A leucine on one helix of the target sits amid the contacts that this nanobody makes. The target is the KH-like domain of the GTPase Der from Desulfitobacterium hafniense. All structures and effects on binding described here come from a structure prediction model, so they are presumably sensible estimates, but none has been measured.

The target sequence is: TRVATATLNTLVREWVHLNPPPTDKGRRLKVLYATQVGVKPPTFVFFVNDHELMHFSYRRYLENQLRSSFGFEGSPIRMIVRQKD

The starting nanobody sequence is: QVQLVESGGGLVQAGGSLRLSCAASGRTSSIYAMGWFRRAPGKEREFVATIKLSSGSTFYTDSVKGRFTISRDHAKNTVSLQMNSLRPEDTAVYYCAAAEILYSGSGSPTRTYWGQGTRVTVSA

Co-folded model of the target and the binder:
């Protein structure tokens, strides 16, 4: 299943606002945008300010929101985090 | 699963105040953040405020800082939004939202729950 980029980014913005990532040494993860780049398995790229700020628990939060929002419960999904300079 | 019920909306003059409440019921033990979004006529739903239930940490959109206060009521899984110095641009349907987290590492869904909304109208 392919998710429209605009829909994905609206939802990601809401997920991040409702549950903001923790601050790490005065810095906070910012998710700049996301897009789906694959379907077998569903694969999503999240472009962020600093990939070192994407801690395991927050990555899991975003993965689980993807599953519940787009019907991937119990399915493998792949999340790629890339830093945008 | 989780139901959210908003209350406290209404009509108020500019400069006035309203207090919104949101009560969560159902399987609420995994709710870790609650917040408010709003949708003005002709606009997309936008973030207003959130509170993390474990820490009490709050976050606000810039346009409401200093005027709105989100707080957790004495009853668990109930949050309020005190809205002071209201302006006509605050006119919107206000939606309560809640984020749950399931077990770490399980791959189980994490859901965002939404209320049906409460209307706030601020007249000039």
């Amino acid at each position: 299943t392919r998710v429209a980029t605009a829909t994905l980014n609206t939802l990601v913005r809401e997920w991040v606002h409702l549950n903001p990532p923790p601050t790490d040494k005065g810095r906070r993860l910012k998710v700049l945008y996301a897009t789906q780049v694959g379907v077998k398995p569903p694969t999503f790229v999240f472009f962020v300010n600093d990939h070192e700020l994407m801690h395991f628990s927050y990555r899991r939060y975003l993965e689980n929101q993807l599953r519940s929002s787009f019907g991937f419960e119990g399915s493998p999904i792949r999340m790629i985090v890339r830093q945008k300079d | 699963q989780v139901q959210l019920v908003e209350s406290g909306g209404g009509l108020v003059q500019a400069g006035g105040s309203l207090r919104l409440s949101c009560a969560a019921s159902g399987r609420t033990s995994s709710i870790y953040a609650m917040g408010w979004f709003r949708r003005a006529p002709g606009k997309e739903r936008e973030f207003v405020a959130t509170i993390k239930l474990s820490s009490g940490s709050t976050f606000y959109t810039d346009s409401v800082k200093g005027r709105f206060t989100i707080s957790r009521d004495h009853a668990k899984n109930t949050v309020s939004l005190q809205m002071n110095s209201l302006r006509p641009e605050d006119t919107a349907v206000y939606y309560c939202a809640a984020a749950e987290i399931l077990y770490s590492g399980s791959g189980s869904p994490t859901r965002t729950y939404w209320g049906q909304g409460t209307r706030v109208t601020v007249s000039a």

Numbering runs sequentially along each chain and follows no antibody scheme. The target's leucine is Leu18, and the binder surrounds it with Phe37, Thr50, Ala97 and Ala99. The binder's CDR2 meets the adjoining target loop at Pro20, while CDR3 reaches a second target helix carrying Tyr61, Asn64 and Gln65. Each trial mutates the best binder so far, called the template, and is compared with it.

Trial 1 makes P109T in CDR3, where the proline rests against the target's Glu73. The result is a large predicted loss. The variant cannot be placed reliably on the target, so there are no new contacts to read. Proline restricts the backbone, and threonine may leave this loop too flexible.

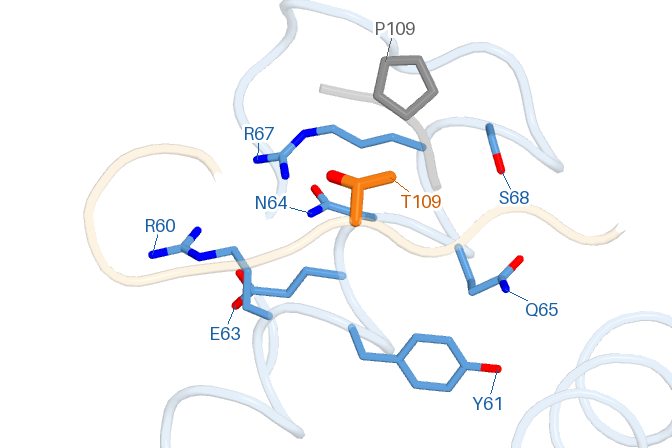
P109T near the target's Asn64, Gln65 and Ser68, with the old side chain in gray, the new one in orange and target residues in blue. The close-ups each come from a single predicted structure, whose polar contacts are dashed; the description keeps to bonds found in a majority of the models.

Trial 2 introduces G107Q at a CDR3 glycine that has no lasting contact with the target. It comes out ahead in the prediction and becomes the template. Gln107 has no lasting contact either, so the interface offers no direct explanation. Replacing a flexible glycine may narrow the range of shapes the loop adopts.

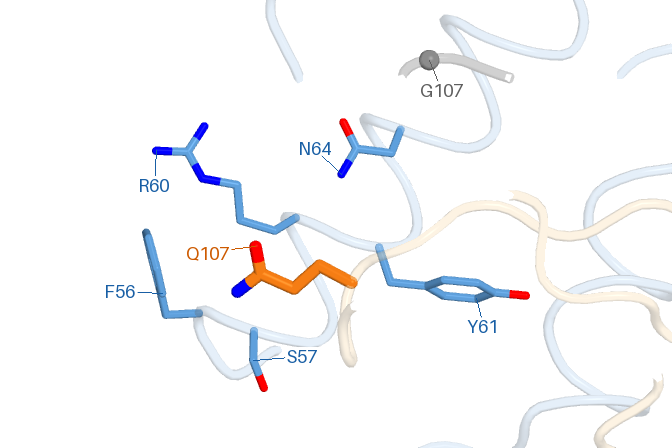
G107Q beside the target's Phe56, Arg60 and Tyr61.

Trial 3, E100V, replaces a CDR3 glutamate that also lacks a steady target partner. The mutation is predicted to strengthen binding greatly and is carried forward. Val100 does not engage the target, which suggests an indirect effect: removing a charge or adding a branched hydrophobic side chain may help CDR3 settle.

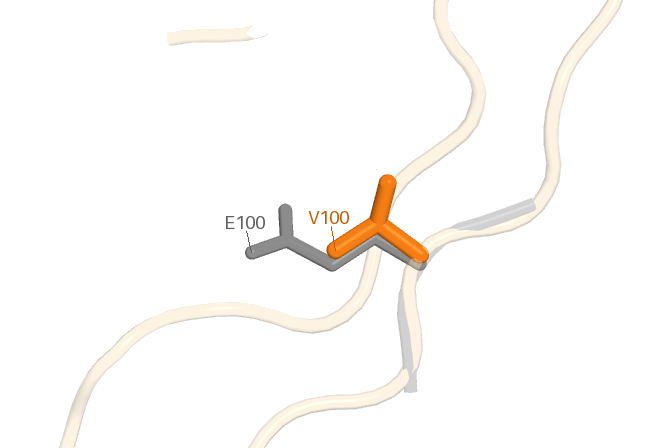
E100V, with no target residue close enough to be drawn.

Trial 4 combines F59W, A97T and A98F. In CDR2, Phe59 lies against the target's Pro20 and Arg28, while at the base of CDR3, Ala97 contacts the target's Leu18 and Ala98 grazes it. The variant falls far behind in the prediction, with no dependable binding arrangement. All three side chains grow, so crowding is plausible, but the blame cannot be assigned to any one.

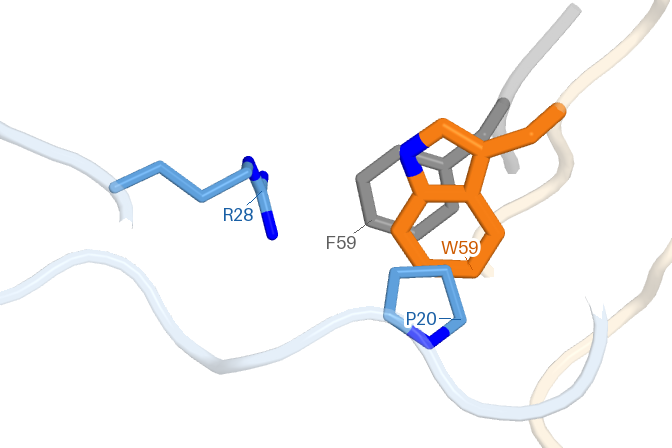
F59W with the target's Pro20 and Arg28.

Trial 5 tests Y32I in CDR1. Tyr32 touched the target's Asn19 in the starting design but has no consistent partner in the current template. The mutation is predicted to be harmless, and the template stays as it is. Ile32 reaches the target's Tyr61, a reminder that a new contact need not improve a design.

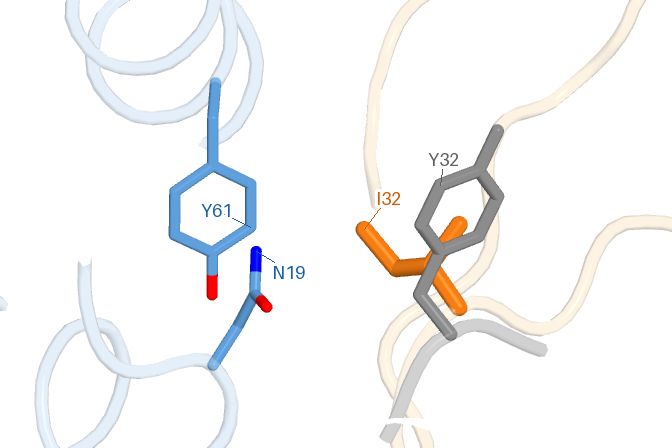
Y32I with the target's Asn19 and Tyr61.

Trial 6 brings together K52Q and S57D in CDR2 and S104G in CDR3. Lys52 lies along the target's Pro20 and hydrogen-bonds to its backbone, whereas neither serine holds a contact. Together the mutations are predicted to be very harmful. Gln52 bonds to the backbone of the target's Leu18 instead, and Asp57 and Gly104 remain unengaged. The binder's Glu44 gains a salt bridge to the target's Arg13, but its Ala33, Ile101 and Thr112 come away from Asn19, Tyr61 and Leu18, respectively. The lost packing may outweigh the new contacts.

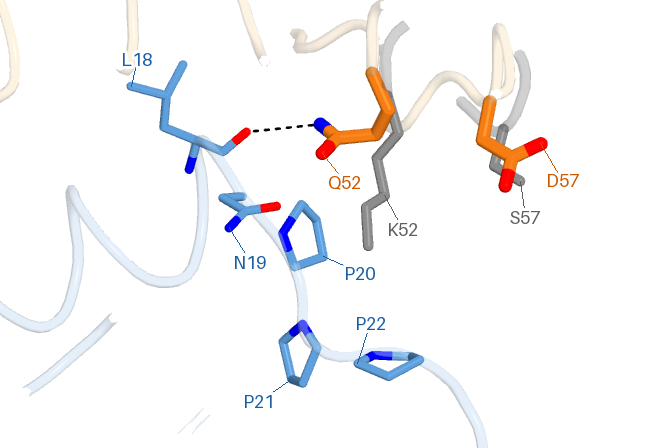
K52Q and S57D near the target's Leu18, Asn19 and Pro20.

Trial 7 makes K52Q alone, replacing the same lysine at the target's Pro20. Binding is predicted to weaken sharply, so this mutation could account for the previous result by itself. The hydrogen bond again moves to the Leu18 backbone, and the binder again loses packing on the target's Asn19 and Tyr61. In this template, the shorter glutamine seems to shift how the nanobody sits.

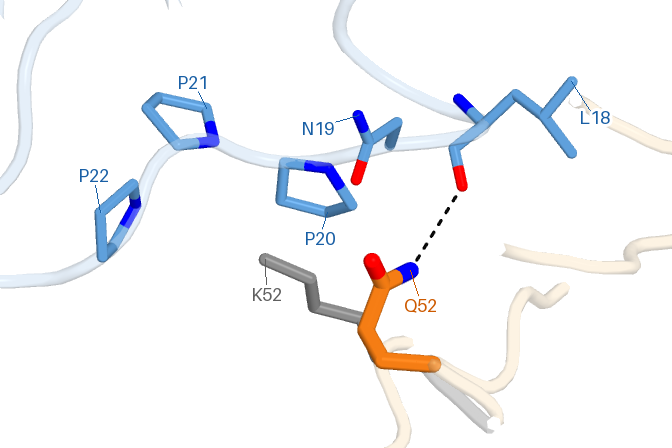
K52Q beside the target stretch from Leu18 to Pro22.

Trial 8 makes I101L in CDR3, where the isoleucine leans on the target's Tyr61. This one comes out behind in the prediction. Leu101 has no stable contact, and the binder's Ala33 leaves Asn19, although its Pro109 picks up the target's Ser68. The two side chains are the same size, so the position of the branch probably matters.

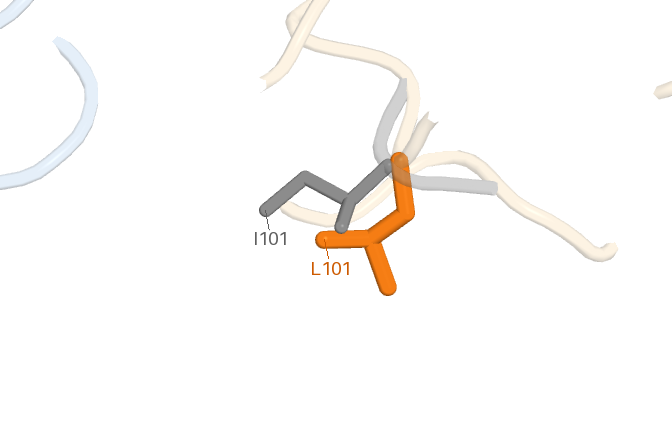
I101L, with no target residue within drawing range.

Trial 9 is T50V in CDR2. Thr50 nestles against the target's Leu18 and Pro20 and hydrogen-bonds to the Leu18 backbone. A large predicted loss follows, and no trustworthy complex emerges. Valine has nearly the shape of threonine but a methyl in place of the hydroxyl, which points to the hydrogen bond as the important feature.

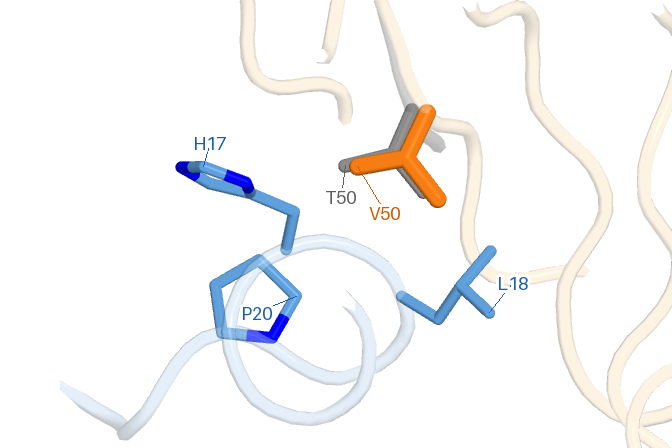
T50V with the target's His17, Leu18 and Pro20.

Trial 10 combines G35L, K52V and A99H, one in each CDR. Gly35 brushes the target's Leu18, Ala99 sits against it, and Lys52 holds the target's Pro20. The set is predicted to be severely harmful, leaving the binder's position uncertain. Larger residues may fill the space that Leu18 needs, and valine cannot make the lysine's side-chain hydrogen bond, but these effects are not separated here.

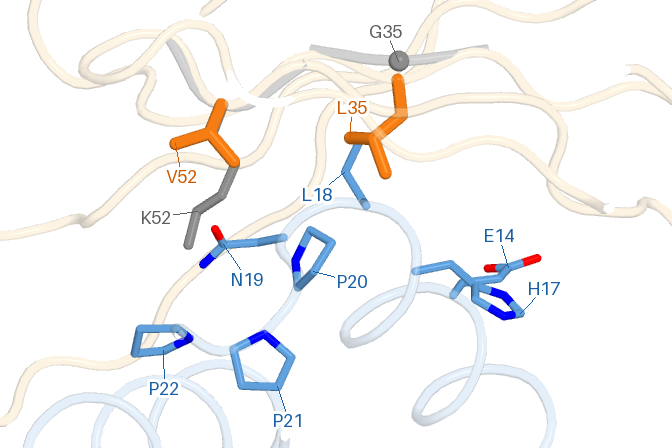
K52V and G35L near the target's Glu14, Leu18 and Pro20.

Trial 11 makes A97V, enlarging a CDR3 alanine that contacts the target's Leu18. The prediction puts it far behind the template. Val97 still touches Leu18, but the binder's Phe37 no longer does, and packing on the target's Asn19 and Tyr61 is also lost. New contacts from the binder's Gln107 to Phe56 and Arg60 do not compensate. The pocket around Leu18 appears too tight for two extra methyl groups.

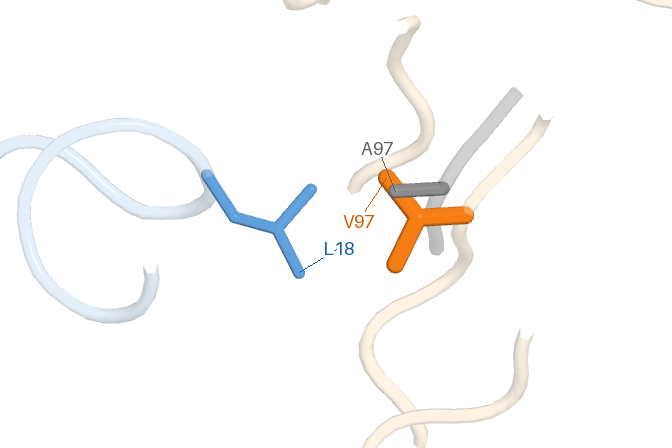
A97V next to the target's Leu18.

Trial 12, F59V, removes the CDR2 ring that spans the target's Pro20 and Arg28. It is predicted to weaken binding substantially. Val59 keeps Pro20 but loses Arg28, and the binder's Ala33, Ile101 and Thr110 lose packing as well. Valine is probably too short to cover this target loop, and it lacks the flat face that suits an arginine.

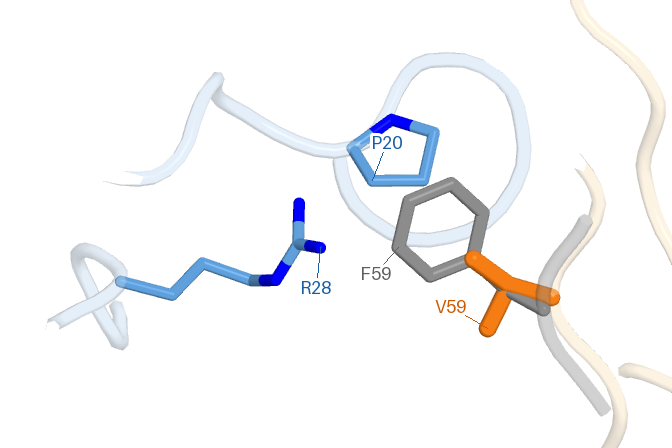
F59V with the target's Pro20 and Arg28.

Trial 13 places S104Y at a CDR3 serine with no regular target contact. The prediction is essentially unchanged, and the mutation is not kept. Tyr104 finds no partner either, so the position probably lies clear of the interface and has room to spare.

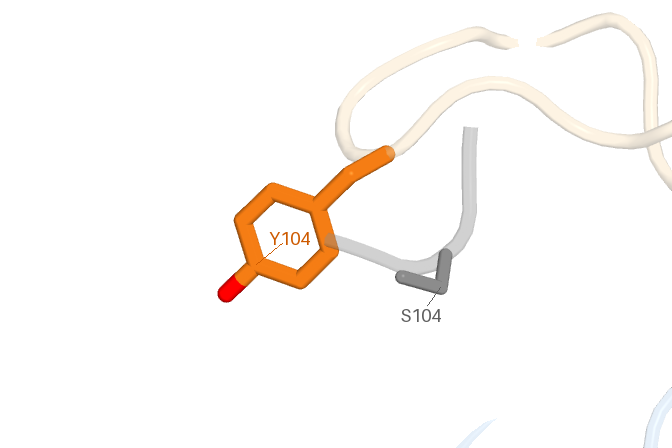
S104Y, with no target residue near enough to show.

Trial 14 combines Y32I, L53W and T112I. Neither Tyr32 in CDR1 nor Leu53 in CDR2 holds on to the target, while Thr112 in CDR3 touches the target's Leu18 and hydrogen-bonds to its Gln65. The combination gives a predicted gain and becomes the template. Ile112 fits against Trp15, Leu18 and Gln65, bridging both target helices, whereas Ile32 only skims Asn19 and Trp53 stays unengaged. The binder's Gln107 and Thr110 add backbone hydrogen bonds to the second helix, though Ala99 and Ile101 lose their contacts. Better hydrophobic packing at position 112 is a reasonable explanation, especially as Y32I alone was neutral, but no variant isolates it.

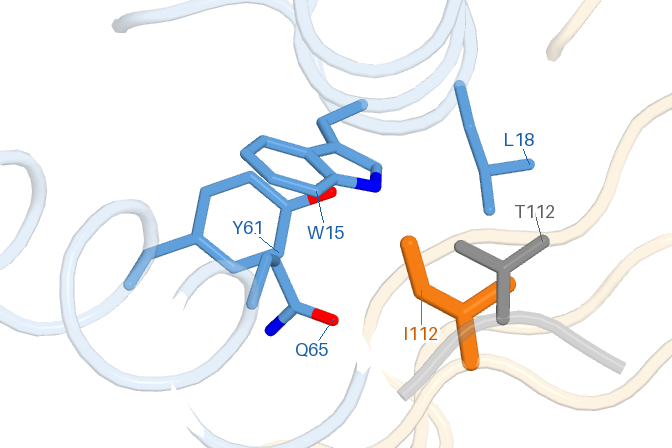
T112I among the target's Trp15, Leu18, Tyr61 and Gln65.

Trial 15 makes F59W, S108E and I112V. Phe59 covers the target's Pro20 and Arg28, Ser108 in CDR3 grazes its Arg60, and Ile112 bridges its helices. The variant comes out behind in the prediction. Trp59 keeps both partners and Glu108 only brushes Arg60 and Asn64, while Val112 retains Leu18 alone. The salt bridge from the binder's Arg111 to the target's Glu73 also disappears. The shorter reach of valine may contribute, though the other mutations could too.

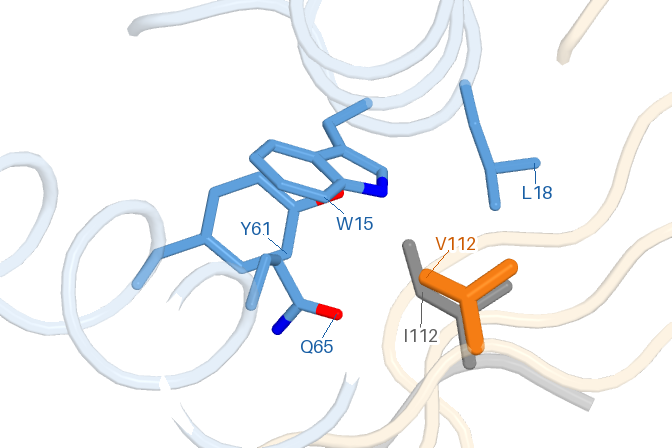
I112V with the target's Trp15, Leu18, Tyr61 and Gln65.

Trial 16 joins T50M, S108E and T110Q. Thr50 bonds to the target's Leu18 backbone, Ser108 lightly touches its Arg60, and Thr110 rests on its Tyr61 while making backbone hydrogen bonds to Asn64 and Gln65. The predicted loss is large, and the binder finds no convincing placement. Methionine, like valine earlier, removes the hydroxyl at position 50, but disturbance of CDR3 may add to the damage.

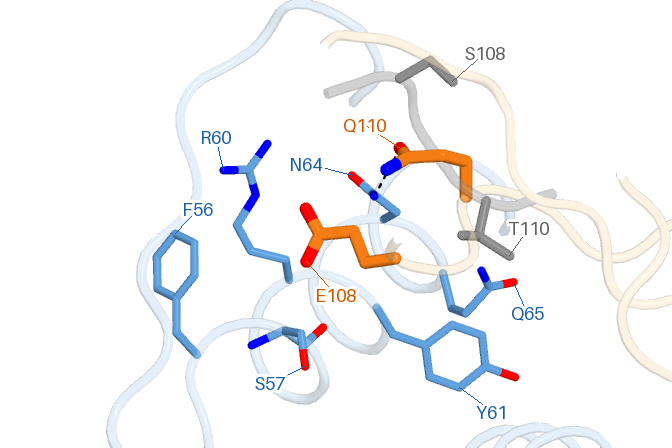
T110Q and S108E facing the target's Arg60, Tyr61, Asn64 and Gln65.

Trial 17 tests P109N. In this template, the CDR3 proline makes only glancing contact with the target's Arg60 and Asn64. The mutation is predicted to be harmless, though it is not adopted. Asn109 settles against Asn64, while backbone hydrogen bonds to Arg60 and Asn64 are lost. Proline therefore seems dispensable here, and the contrast with P109T may reflect either the different substitute or the altered loop around it.

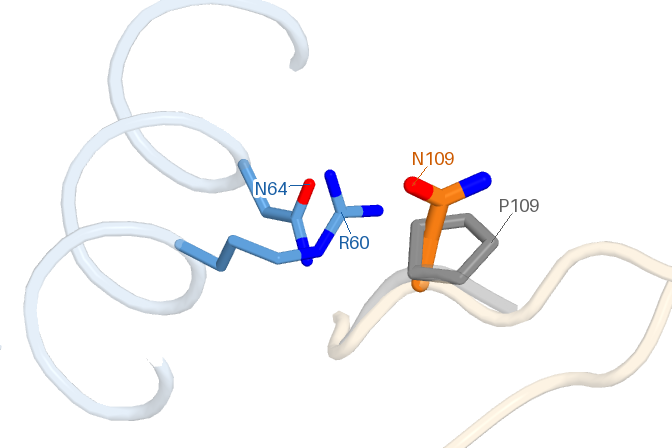
P109N beside the target's Arg60 and Asn64.

Trial 18 applies K52Q to the current template, in which Lys52 still bonds to the backbone of the target's Pro20 but no longer packs against it. The variant comes out level in the prediction, and the template is retained. Gln52 hydrogen-bonds to the target's Asn19, while CDR3 loses backbone bonds to Arg60 and Asn64. The lysine may now contribute less, making it easier to replace. A mutation's cost in one template need not carry over to another.

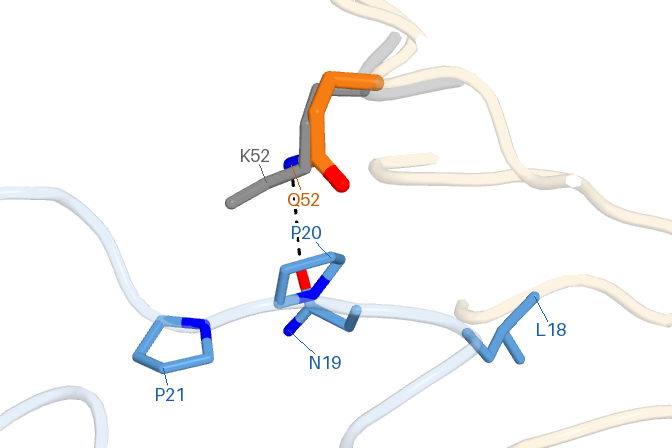
K52Q with the target's Leu18, Asn19, Pro20 and Pro21.

The best design overall is the one from trial 14. It carries Y32I, L53W, E100V, G107Q and T112I, has a confidently modelled interface, and comes out far ahead of the start in the prediction.

Its sequence is: QVQLVESGGGLVQAGGSLRLSCAASGRTSSIIAMGWFRRAPGKEREFVATIKWSSGSTFYTDSVKGRFTISRDHAKNTVSLQMNSLRPEDTAVYYCAAAVILYSGSQSPTRIYWGQGTRVTVSA

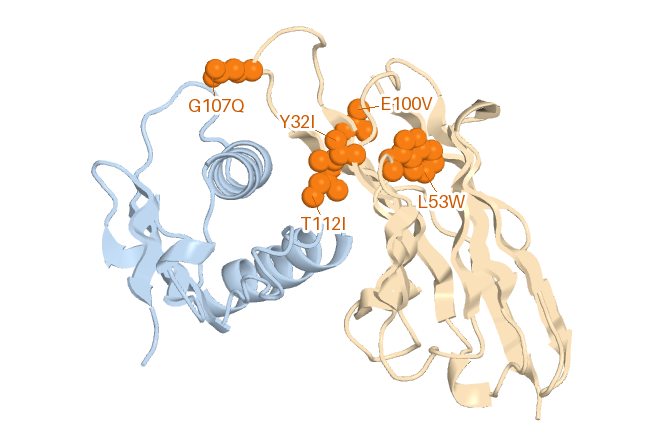
The whole final complex, with the target in pale blue, the binder in pale orange and the side chains that differ from the start as orange spheres.

The predictions favor a binder that encloses the target's Leu18 without crowding it. That means a small alanine at binder position 97, a threonine at 50 to bond with the Leu18 backbone, and probably an isoleucine at 112 to span the two helices. An aromatic ring at 59 covers the target's Pro20 and Arg28, and lysine at 52 is the safer choice across templates. In CDR3, valine at 100 and glutamine at 107 are favored, apparently for indirect reasons, and isoleucine at 101 is preferred to leucine.

Other modelled contacts were never tested on their own. The framework's Phe37, Phe47 and Trp114 lie against the target's Glu14 and His17, the binder's Thr110 holds the second helix, and its Arg45 and Arg111 pair with the target's Glu14 and Glu73. The predictions argue against adding bulk in the Leu18 pocket, removing the hydroxyl at 50 or shrinking the ring at 59, even when the substitution looks modest.